# Editing a nanobody against a rhodanese domain-containing protein

The target is a rhodanese domain-containing protein from Bacteria candidate phyla.

Target sequence: MKPKDLKSKITNKEEFILLDVREREEFEPENTIPGAQNMPMGKVFLEAAKGNLPKDKKIITICKKGGRCEIVARELEKKGYDIEHLEGGIDAWKEEAS

Starting nanobody, numbered sequentially along the chain: QVQLQESGGGLVQAGSSLRLACAATGSTSGIIYRGWYRQAPGKQRGMVAIILSDSETAYADSVKGRFTISRDNAKNTVYLQMNSLKPEDTATYYCHALSLEDYGGKERLYHYWGQGTQVTVSS

The two are predicted to dock like this:
């Protein structure tokens, strides 16, 4: 989804899970999207294997530029998750919000 | 590139233990997790155990409490300790590595598999 679509979901108070898939060292509350939880790529795959990620809720993945989060979204989509990545990542989000 | 080599399979009686090993060679710096999968004839390959680079683990429900995944970083080797083996554990066991690799400035996800090792558990 595009940053405009994510902003609309937030404004409309839609229910979704927001995962920042960057490594722990890259993540700070000030450098992500409000409401995001940090879950690195490997941890996302591990939690999916444990059955700890819901398949009945929308999941949106974010990273800095959209690359890693796209990879995560495509892999989990193959496993039946309702999942999308944020196109252009946090950098594109910041340009839209400005 | 990553090459994976399994060892330690065999024919055992129910209740016995086995330890599988999987040595990795090549460019292993991009590996984000390693694991064991198994496949019985006519079945789909299924996850058995996963270990992250920080040593966090996950197990299939059918093996929890009986199997343990571990690693030795000095040997670049992952192990599967299989205790209290049952006939239902009979399968070809494959080691797996999931690697995030940067080629030409593009990150791509690669799945690497070993050749498989047979585990047969007789009653």

All structures and outcomes here are computed, not measured, and real binding may differ.

## Round 1: p.Lys106Arg

Q: Would p.Lys106Arg, in the binder's CDR3 loop, disrupt binding to the target?

A: No, predicted binding looks undisturbed. Neither lysine nor arginine makes steady contact with the target here, and the positive charge is preserved. The starting design remains the parent, the best design so far, on which the next edit is made.

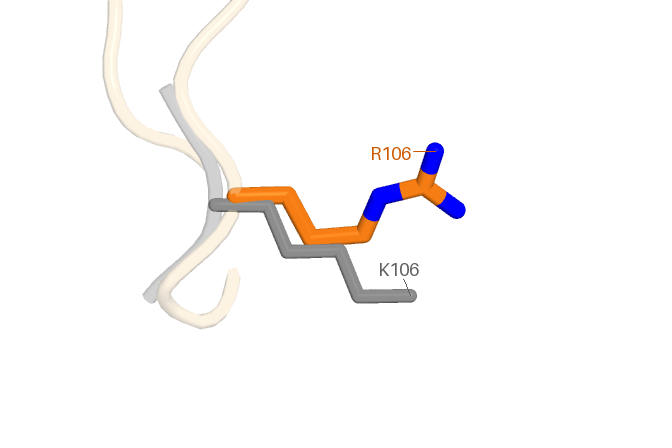
Close-up of p.Lys106Arg, with the old side chain gray and the new one orange; target residues, blue in the close-ups, are too distant to be drawn here. Only one of the repeated predictions is pictured each time, with dashes for its possible hydrogen bonds; the text goes by what most predictions agree on, which may be fewer bonds.

## Round 2: p.Glu107Tyr

Q: If p.Glu107Tyr went into CDR3, would the complex be more or less stable?

A: About equally stable, by prediction. Glutamate only grazes target Arg68 and Ile71, whereas tyrosine packs against both and against target Gly67. Meanwhile, binder Leu109 loses contact with target Phe45, which may cancel the gain. The parent stays.

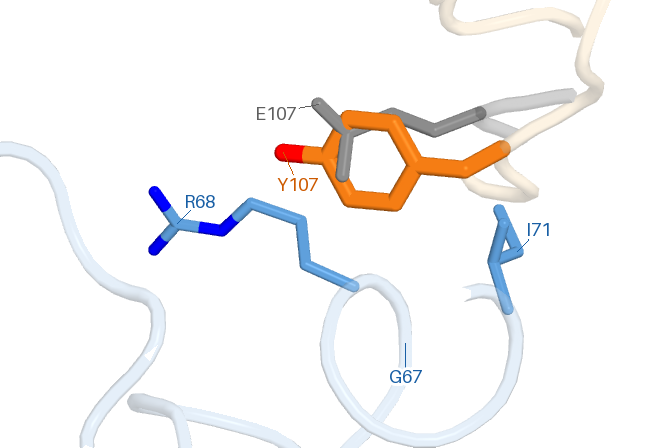
p.Glu107Tyr beside target Gly67, Arg68 and Ile71.

## Round 3: p.Leu52Glu

Q: What does p.Leu52Glu, in CDR2, mean for target engagement?

A: Weaker engagement is predicted. Leucine rests on target Gly42 and Leu46, and glutamate keeps only Leu46. Glycine has no side chain, so it leaves a shallow spot that a branched, nonpolar residue probably covers better than a polar one. The edit is dropped.

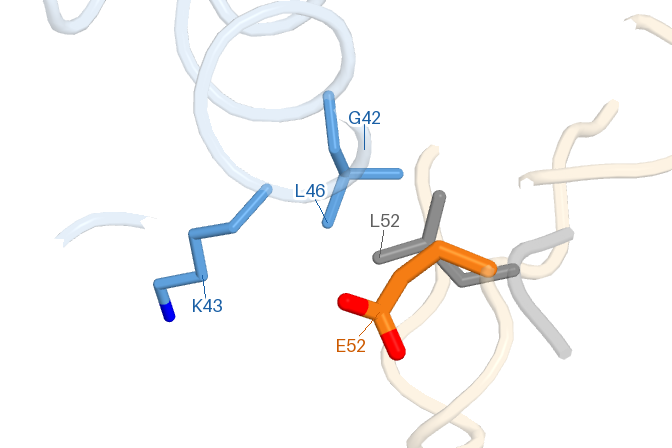
p.Leu52Glu with target Gly42, Lys43 and Leu46.

## Round 4: p.Arg108Lys

Q: Would you expect p.Arg108Lys, in CDR3, to loosen the binder's hold?

A: No, the modelled hold is about the same. Both long, positive side chains just brush target Ile71. Binder Ile50 loses its packing on target Leu46, with no evident cost. The parent keeps Arg108.

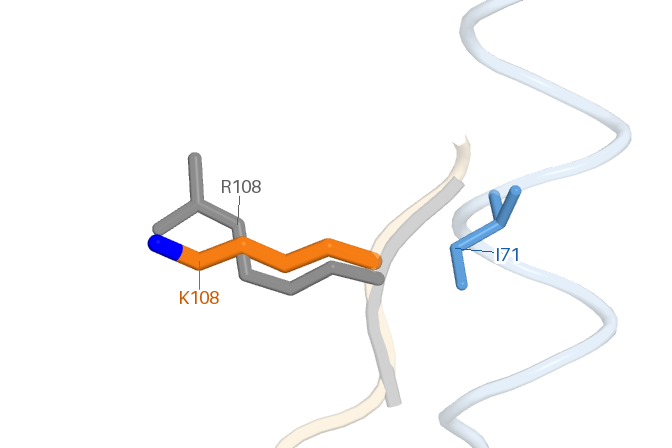
p.Arg108Lys near target Ile71.

## Round 5: p.Leu52Gln

Q: Would p.Leu52Gln disrupt binding?

A: Yes, predicted binding is severely disrupted. Glutamine keeps target Gly42 but trades Leu46 for Lys43, hydrogen bonding to that residue's backbone. Binder Glu56 also gains a salt bridge to target Lys50. These polar gains apparently cannot replace leucine's hydrophobic packing, so Leu52 stays.

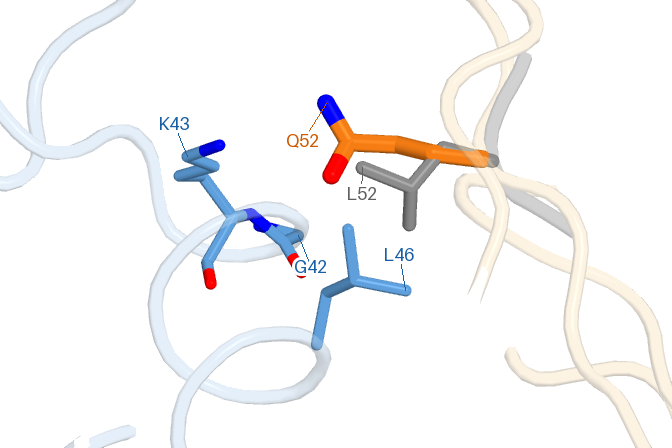
p.Leu52Gln with target Gly42, Lys43 and Leu46.

## Round 6: p.Leu52Asp

Q: With p.Leu52Asp, is the complex more or less stable?

A: Less stable in the model. Short, charged aspartate loses target Gly42 and only skims Lys43 and Leu46, while binder Ala58 also comes off target Leu46. Since neutral glutamine fares worse than either acid, the shared problem is probably lost nonpolar cover more than charge. The parent is unchanged.

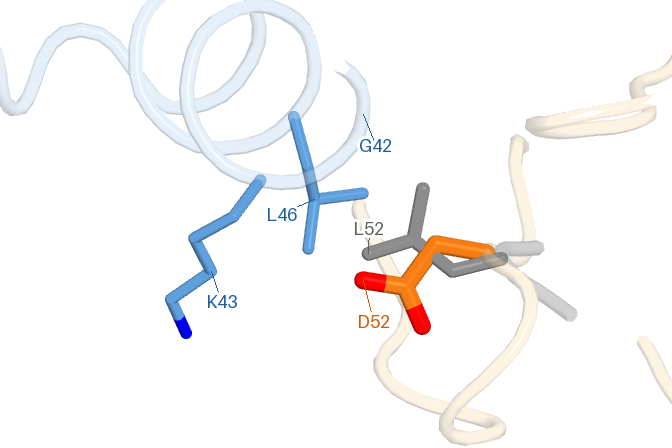
p.Leu52Asp with target Gly42, Lys43 and Leu46.

## Round 7: p.Leu109Met

Q: Can you predict the consequence of p.Leu109Met, in CDR3, for engagement?

A: Engagement is expected to weaken. Leucine packs against target Phe45, Ile71 and Glu75. Methionine keeps Phe45 and Ile71 but exchanges Glu75 for Met41. Both side chains are hydrophobic, so the difference may lie in shape, with branched leucine fitting better than a flexible, straight chain. Leu109 is retained.

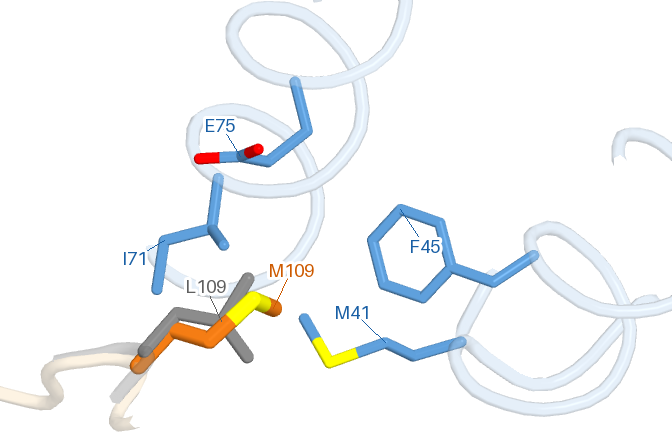
p.Leu109Met among target Met41, Phe45, Ile71 and Glu75.

## Round 8: p.Ile32Tyr

Q: Would you expect p.Ile32Tyr, in CDR1, to loosen the hold?

A: Yes, the predicted hold loosens sharply. Isoleucine lies against target Met41 and Phe45, while tyrosine meets Met41 and Gly42. A large ring with a polar tip may simply be too much for this nonpolar site. The edit is discarded.

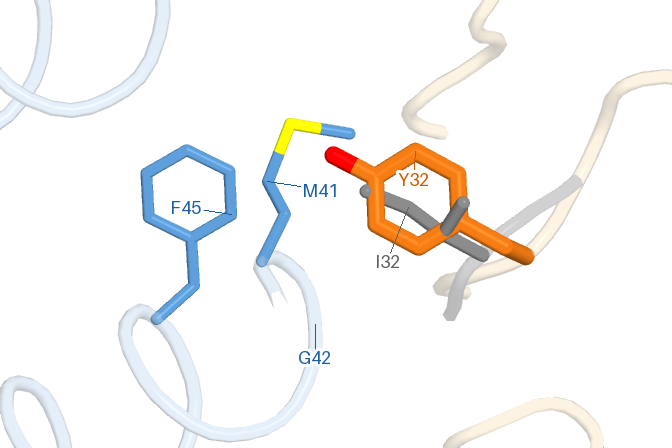
p.Ile32Tyr with target Met41, Gly42 and Phe45.

## Round 9: p.Arg108Pro

Q: Would p.Arg108Pro disrupt binding?

A: Yes, it is predicted to do so badly, and the model cannot place the binder with confidence. Arginine hardly touches target Ile71 and lysine is tolerated, so the backbone is the likelier cause. Proline restricts it and removes an amide hydrogen, possibly distorting CDR3 right beside binder Leu109. The parent stands.

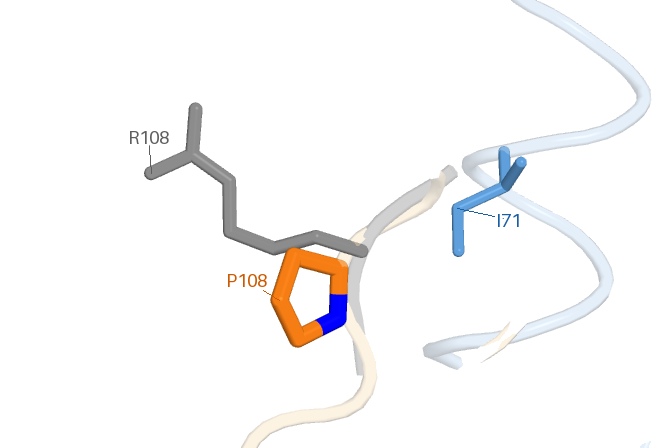
p.Arg108Pro near target Ile71.

## Round 10: p.Leu100Pro

Q: If p.Leu100Pro went into CDR3, would the complex be more or less stable?

A: Far less stable, by prediction. Leucine packs against target Met41 and Arg68, but proline yields no reliable pose from which to read contacts. Its short ring could both forfeit that packing and bend the loop, and this round cannot separate the two effects. Leu100 stays.

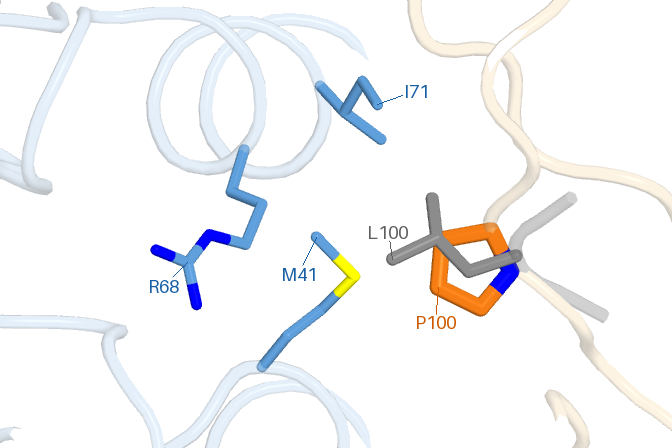
p.Leu100Pro with target Met41, Arg68 and Ile71.

## Round 11: p.Leu52Pro

Q: What follows from p.Leu52Pro for target engagement?

A: Much weaker engagement is predicted, and the binder's position becomes uncertain. Proline is nonpolar, but it probably lacks leucine's reach across target Gly42 and Leu46, and it may strain the CDR2 backbone. The edit is not kept.

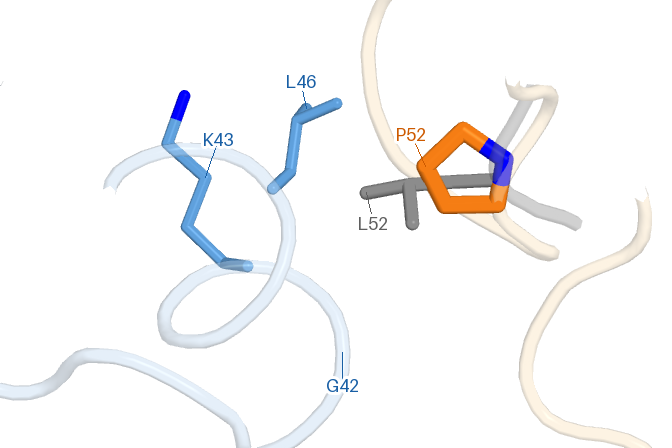
p.Leu52Pro with target Gly42, Lys43 and Leu46.

## Round 12: p.Ala58Gln

Q: Would you expect p.Ala58Gln, in CDR2, to loosen the hold?

A: Yes, the modelled hold is much looser. Alanine's methyl group sits against target Leu46 and Lys50, whereas the longer glutamine only brushes those residues and Ala49. Binder Tyr33 also loses target Phe45, suggesting that the extra bulk changes how the binder sits. The parent keeps Ala58.

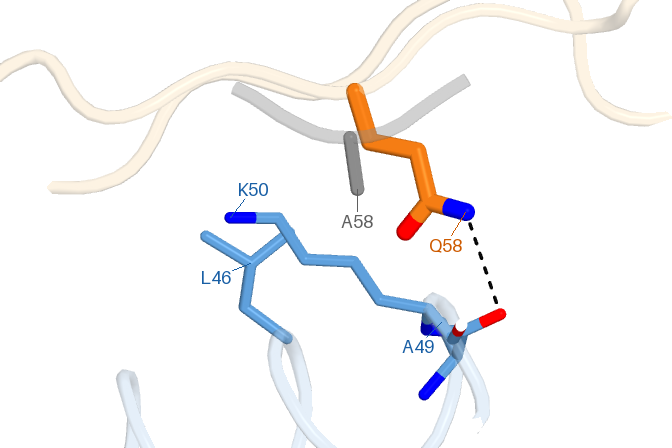
p.Ala58Gln beside target Leu46, Ala49 and Lys50.

## Round 13: p.Ile50Glu

Q: Would p.Ile50Glu, in CDR2, disrupt binding?

A: Yes, the predicted disruption is large. Isoleucine packs on target Leu46, while glutamate makes only glancing contact with Leu46 and Ala49. A carboxylate is likely a poor partner for this greasy surface. Binder Glu56 gains a salt bridge to target Lys50, again without rescuing the design. Ile50 remains.

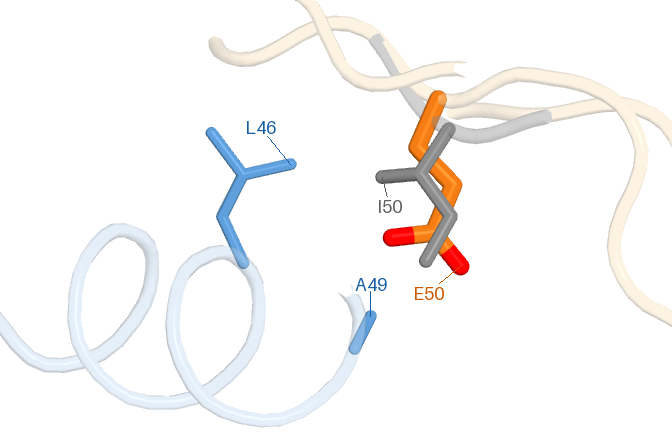
p.Ile50Glu near target Leu46 and Ala49.

## Round 14: p.Ala58Tyr

Q: Does p.Ala58Tyr make the complex more or less stable?

A: Less stable, as computed. Tyrosine preserves alanine's packing on target Leu46 and Lys50, which may be why it costs less than glutamine. Yet binder Tyr33 again loses target Phe45. Both larger residues thus seem to disturb the fit elsewhere, and the parent is retained.

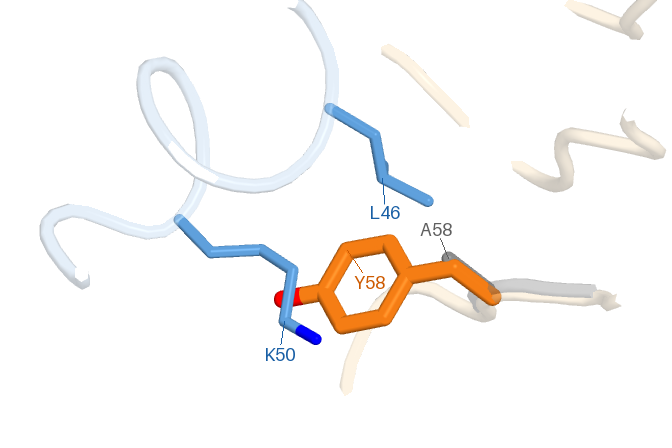
p.Ala58Tyr with target Leu46 and Lys50, with the old binder overlaid on the new pose.

## Round 15: p.Ile32Val

Q: What consequence do you predict for p.Ile32Val?

A: Stronger engagement is predicted. Valine, one carbon smaller than isoleucine, keeps target Met41 but no longer packs on Phase-neighbouring Phe45, so the contacts alone do not explain the gain. Together with the tyrosine result, it suggests a site that prefers a compact hydrophobic residue. The Val32 design becomes the parent.

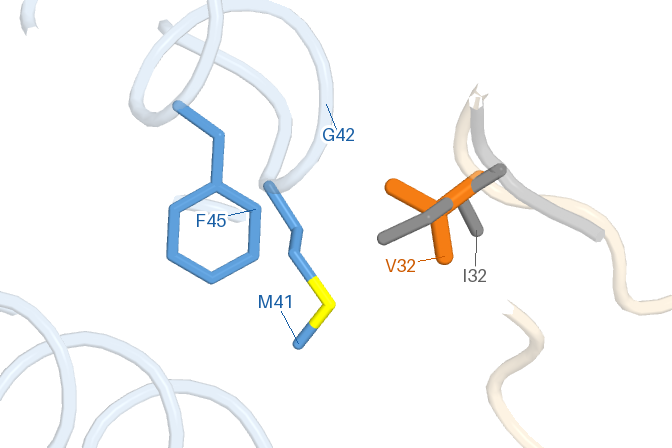
p.Ile32Val with target Met41, Gly42 and Phe45.

## Round 16: p.Leu109Tyr

Q: Would you expect p.Leu109Tyr to loosen the new parent's hold?

A: Yes, the computed hold loosens greatly. Tyrosine keeps target Ile71 and Glu75 and adds a hydrogen bond to Glu75, but gives up Phe45. Binder Leu100 also loses target Met41. The ring probably fits leucine's space poorly, at a cost the hydrogen bond does not repay. The edit is dropped.

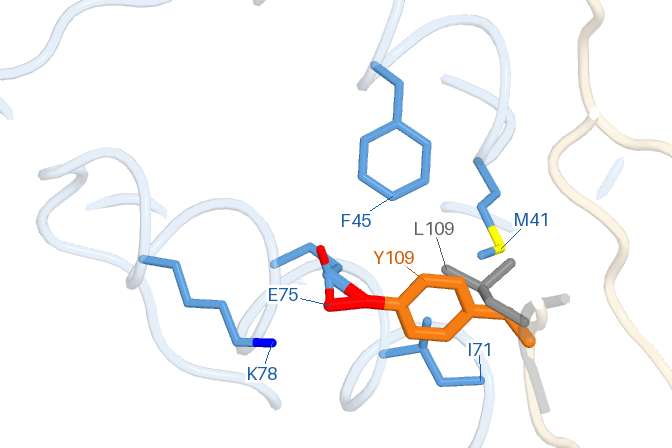
p.Leu109Tyr among target Met41, Phe45, Ile71, Glu75 and Lys78.

## Round 17: p.Leu109Met

Q: Would p.Leu109Met disrupt binding now that the parent carries Val32?

A: Yes, predicted binding suffers again. This time methionine keeps target Phe45, Ile71 and Glu75 and adds Met41, while binder Glu107 gains a salt bridge to target Arg68. These contacts do not account for the decline, though a preference for leucine's shape would fit every edit tried here. Leu109 stays.

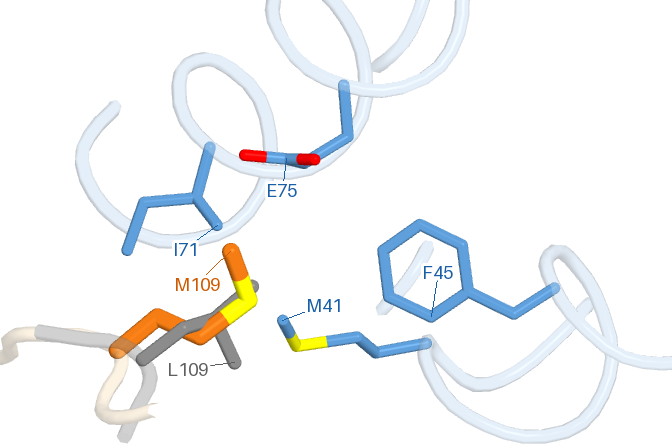
p.Leu109Met among target Met41, Phe45, Ile71 and Glu75.

## Round 18: p.Tyr110Phe

Q: If p.Tyr110Phe went into CDR3, would the complex be more or less stable?

A: About equally stable in the model. The edit removes a hydroxyl and keeps the ring, and neither residue has lasting contact with the target. The parent keeps Tyr110.

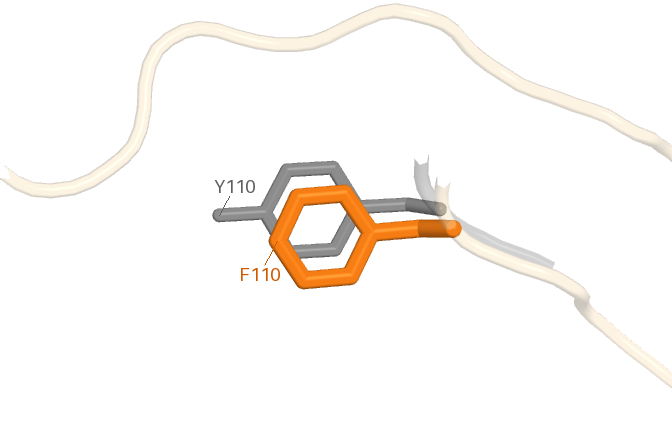
p.Tyr110Phe, with no target residue near enough to be drawn.

## Round 19: p.Thr57Ala

Q: How does p.Thr57Ala, in CDR2, affect target engagement?

A: Engagement is expected to strengthen. Threonine and alanine both only graze target Leu46 and Lys50, so local contacts offer no explanation. Elsewhere, binder Val32 now packs on target Phe45, hinting that the smaller residue lets the binder settle differently. The edit is carried forward.

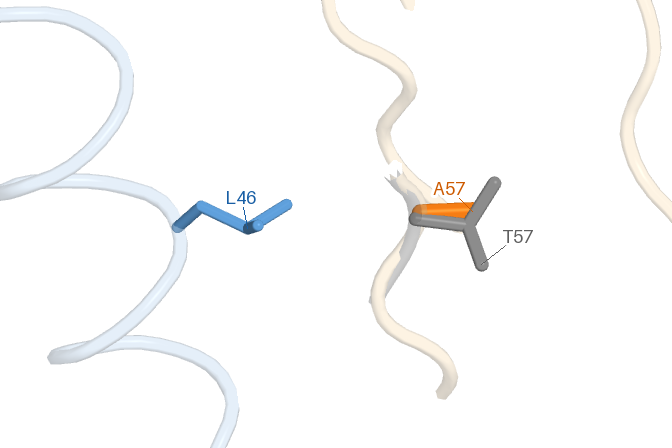
p.Thr57Ala near target Leu46.

## The final design

The best design overall carries p.Ile32Val and p.Thr57Ala. It is predicted to bind far better than the starting nanobody, with a confidently modelled interface.

Final sequence: QVQLQESGGGLVQAGSSLRLACAATGSTSGIVYRGWYRQAPGKQRGMVAIILSDSEAAYADSVKGRFTISRDNAKNTVYLQMNSLKPEDTATYYCHALSLEDYGGKERLYHYWGQGTQVTVSS

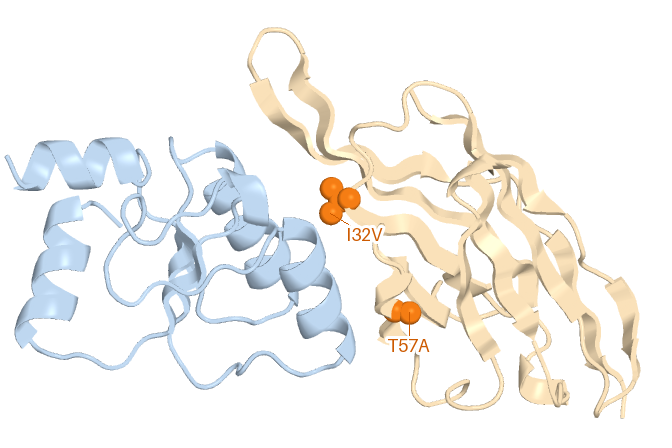
The whole final complex, with the target pale blue, the binder pale orange and the side chains that differ from the start as orange spheres.

## What this target wants from a binder

The predictions favor close hydrophobic packing on the target's helical surface around Met41, Phe45 and Leu46. In the binder, that means compact Val32 against target Met41 and Phe45, Ile50 against Leu46, and Leu52 across Gly42 and Leu46. In CDR3, it means Leu100 against target Met41 and Arg68, and Leu109 against Phe45, Ile71 and Glu75. Small alanine is favored at binder position 58, facing target Leu46 and Lys50, and at neighbouring position 57.

Binder Tyr33 and Leu98 also pack on target Phe45, and binder Glu56 forms salt bridges to target Lys43 and Lys50 despite lying near the like charge of Glu47. These binder positions are not edited here, so their preferences are untested.

The predictions disfavor polar replacements at binder positions 50 and 52, bulkier residues at 32 and 58, methionine or tyrosine at 109, and proline at 52, 100 or 108. The conservative swaps at 106, 108 and 110, and tyrosine at 107, change little. Above all, they favor preserving the nonpolar fit over trading it for an extra hydrogen bond or salt bridge.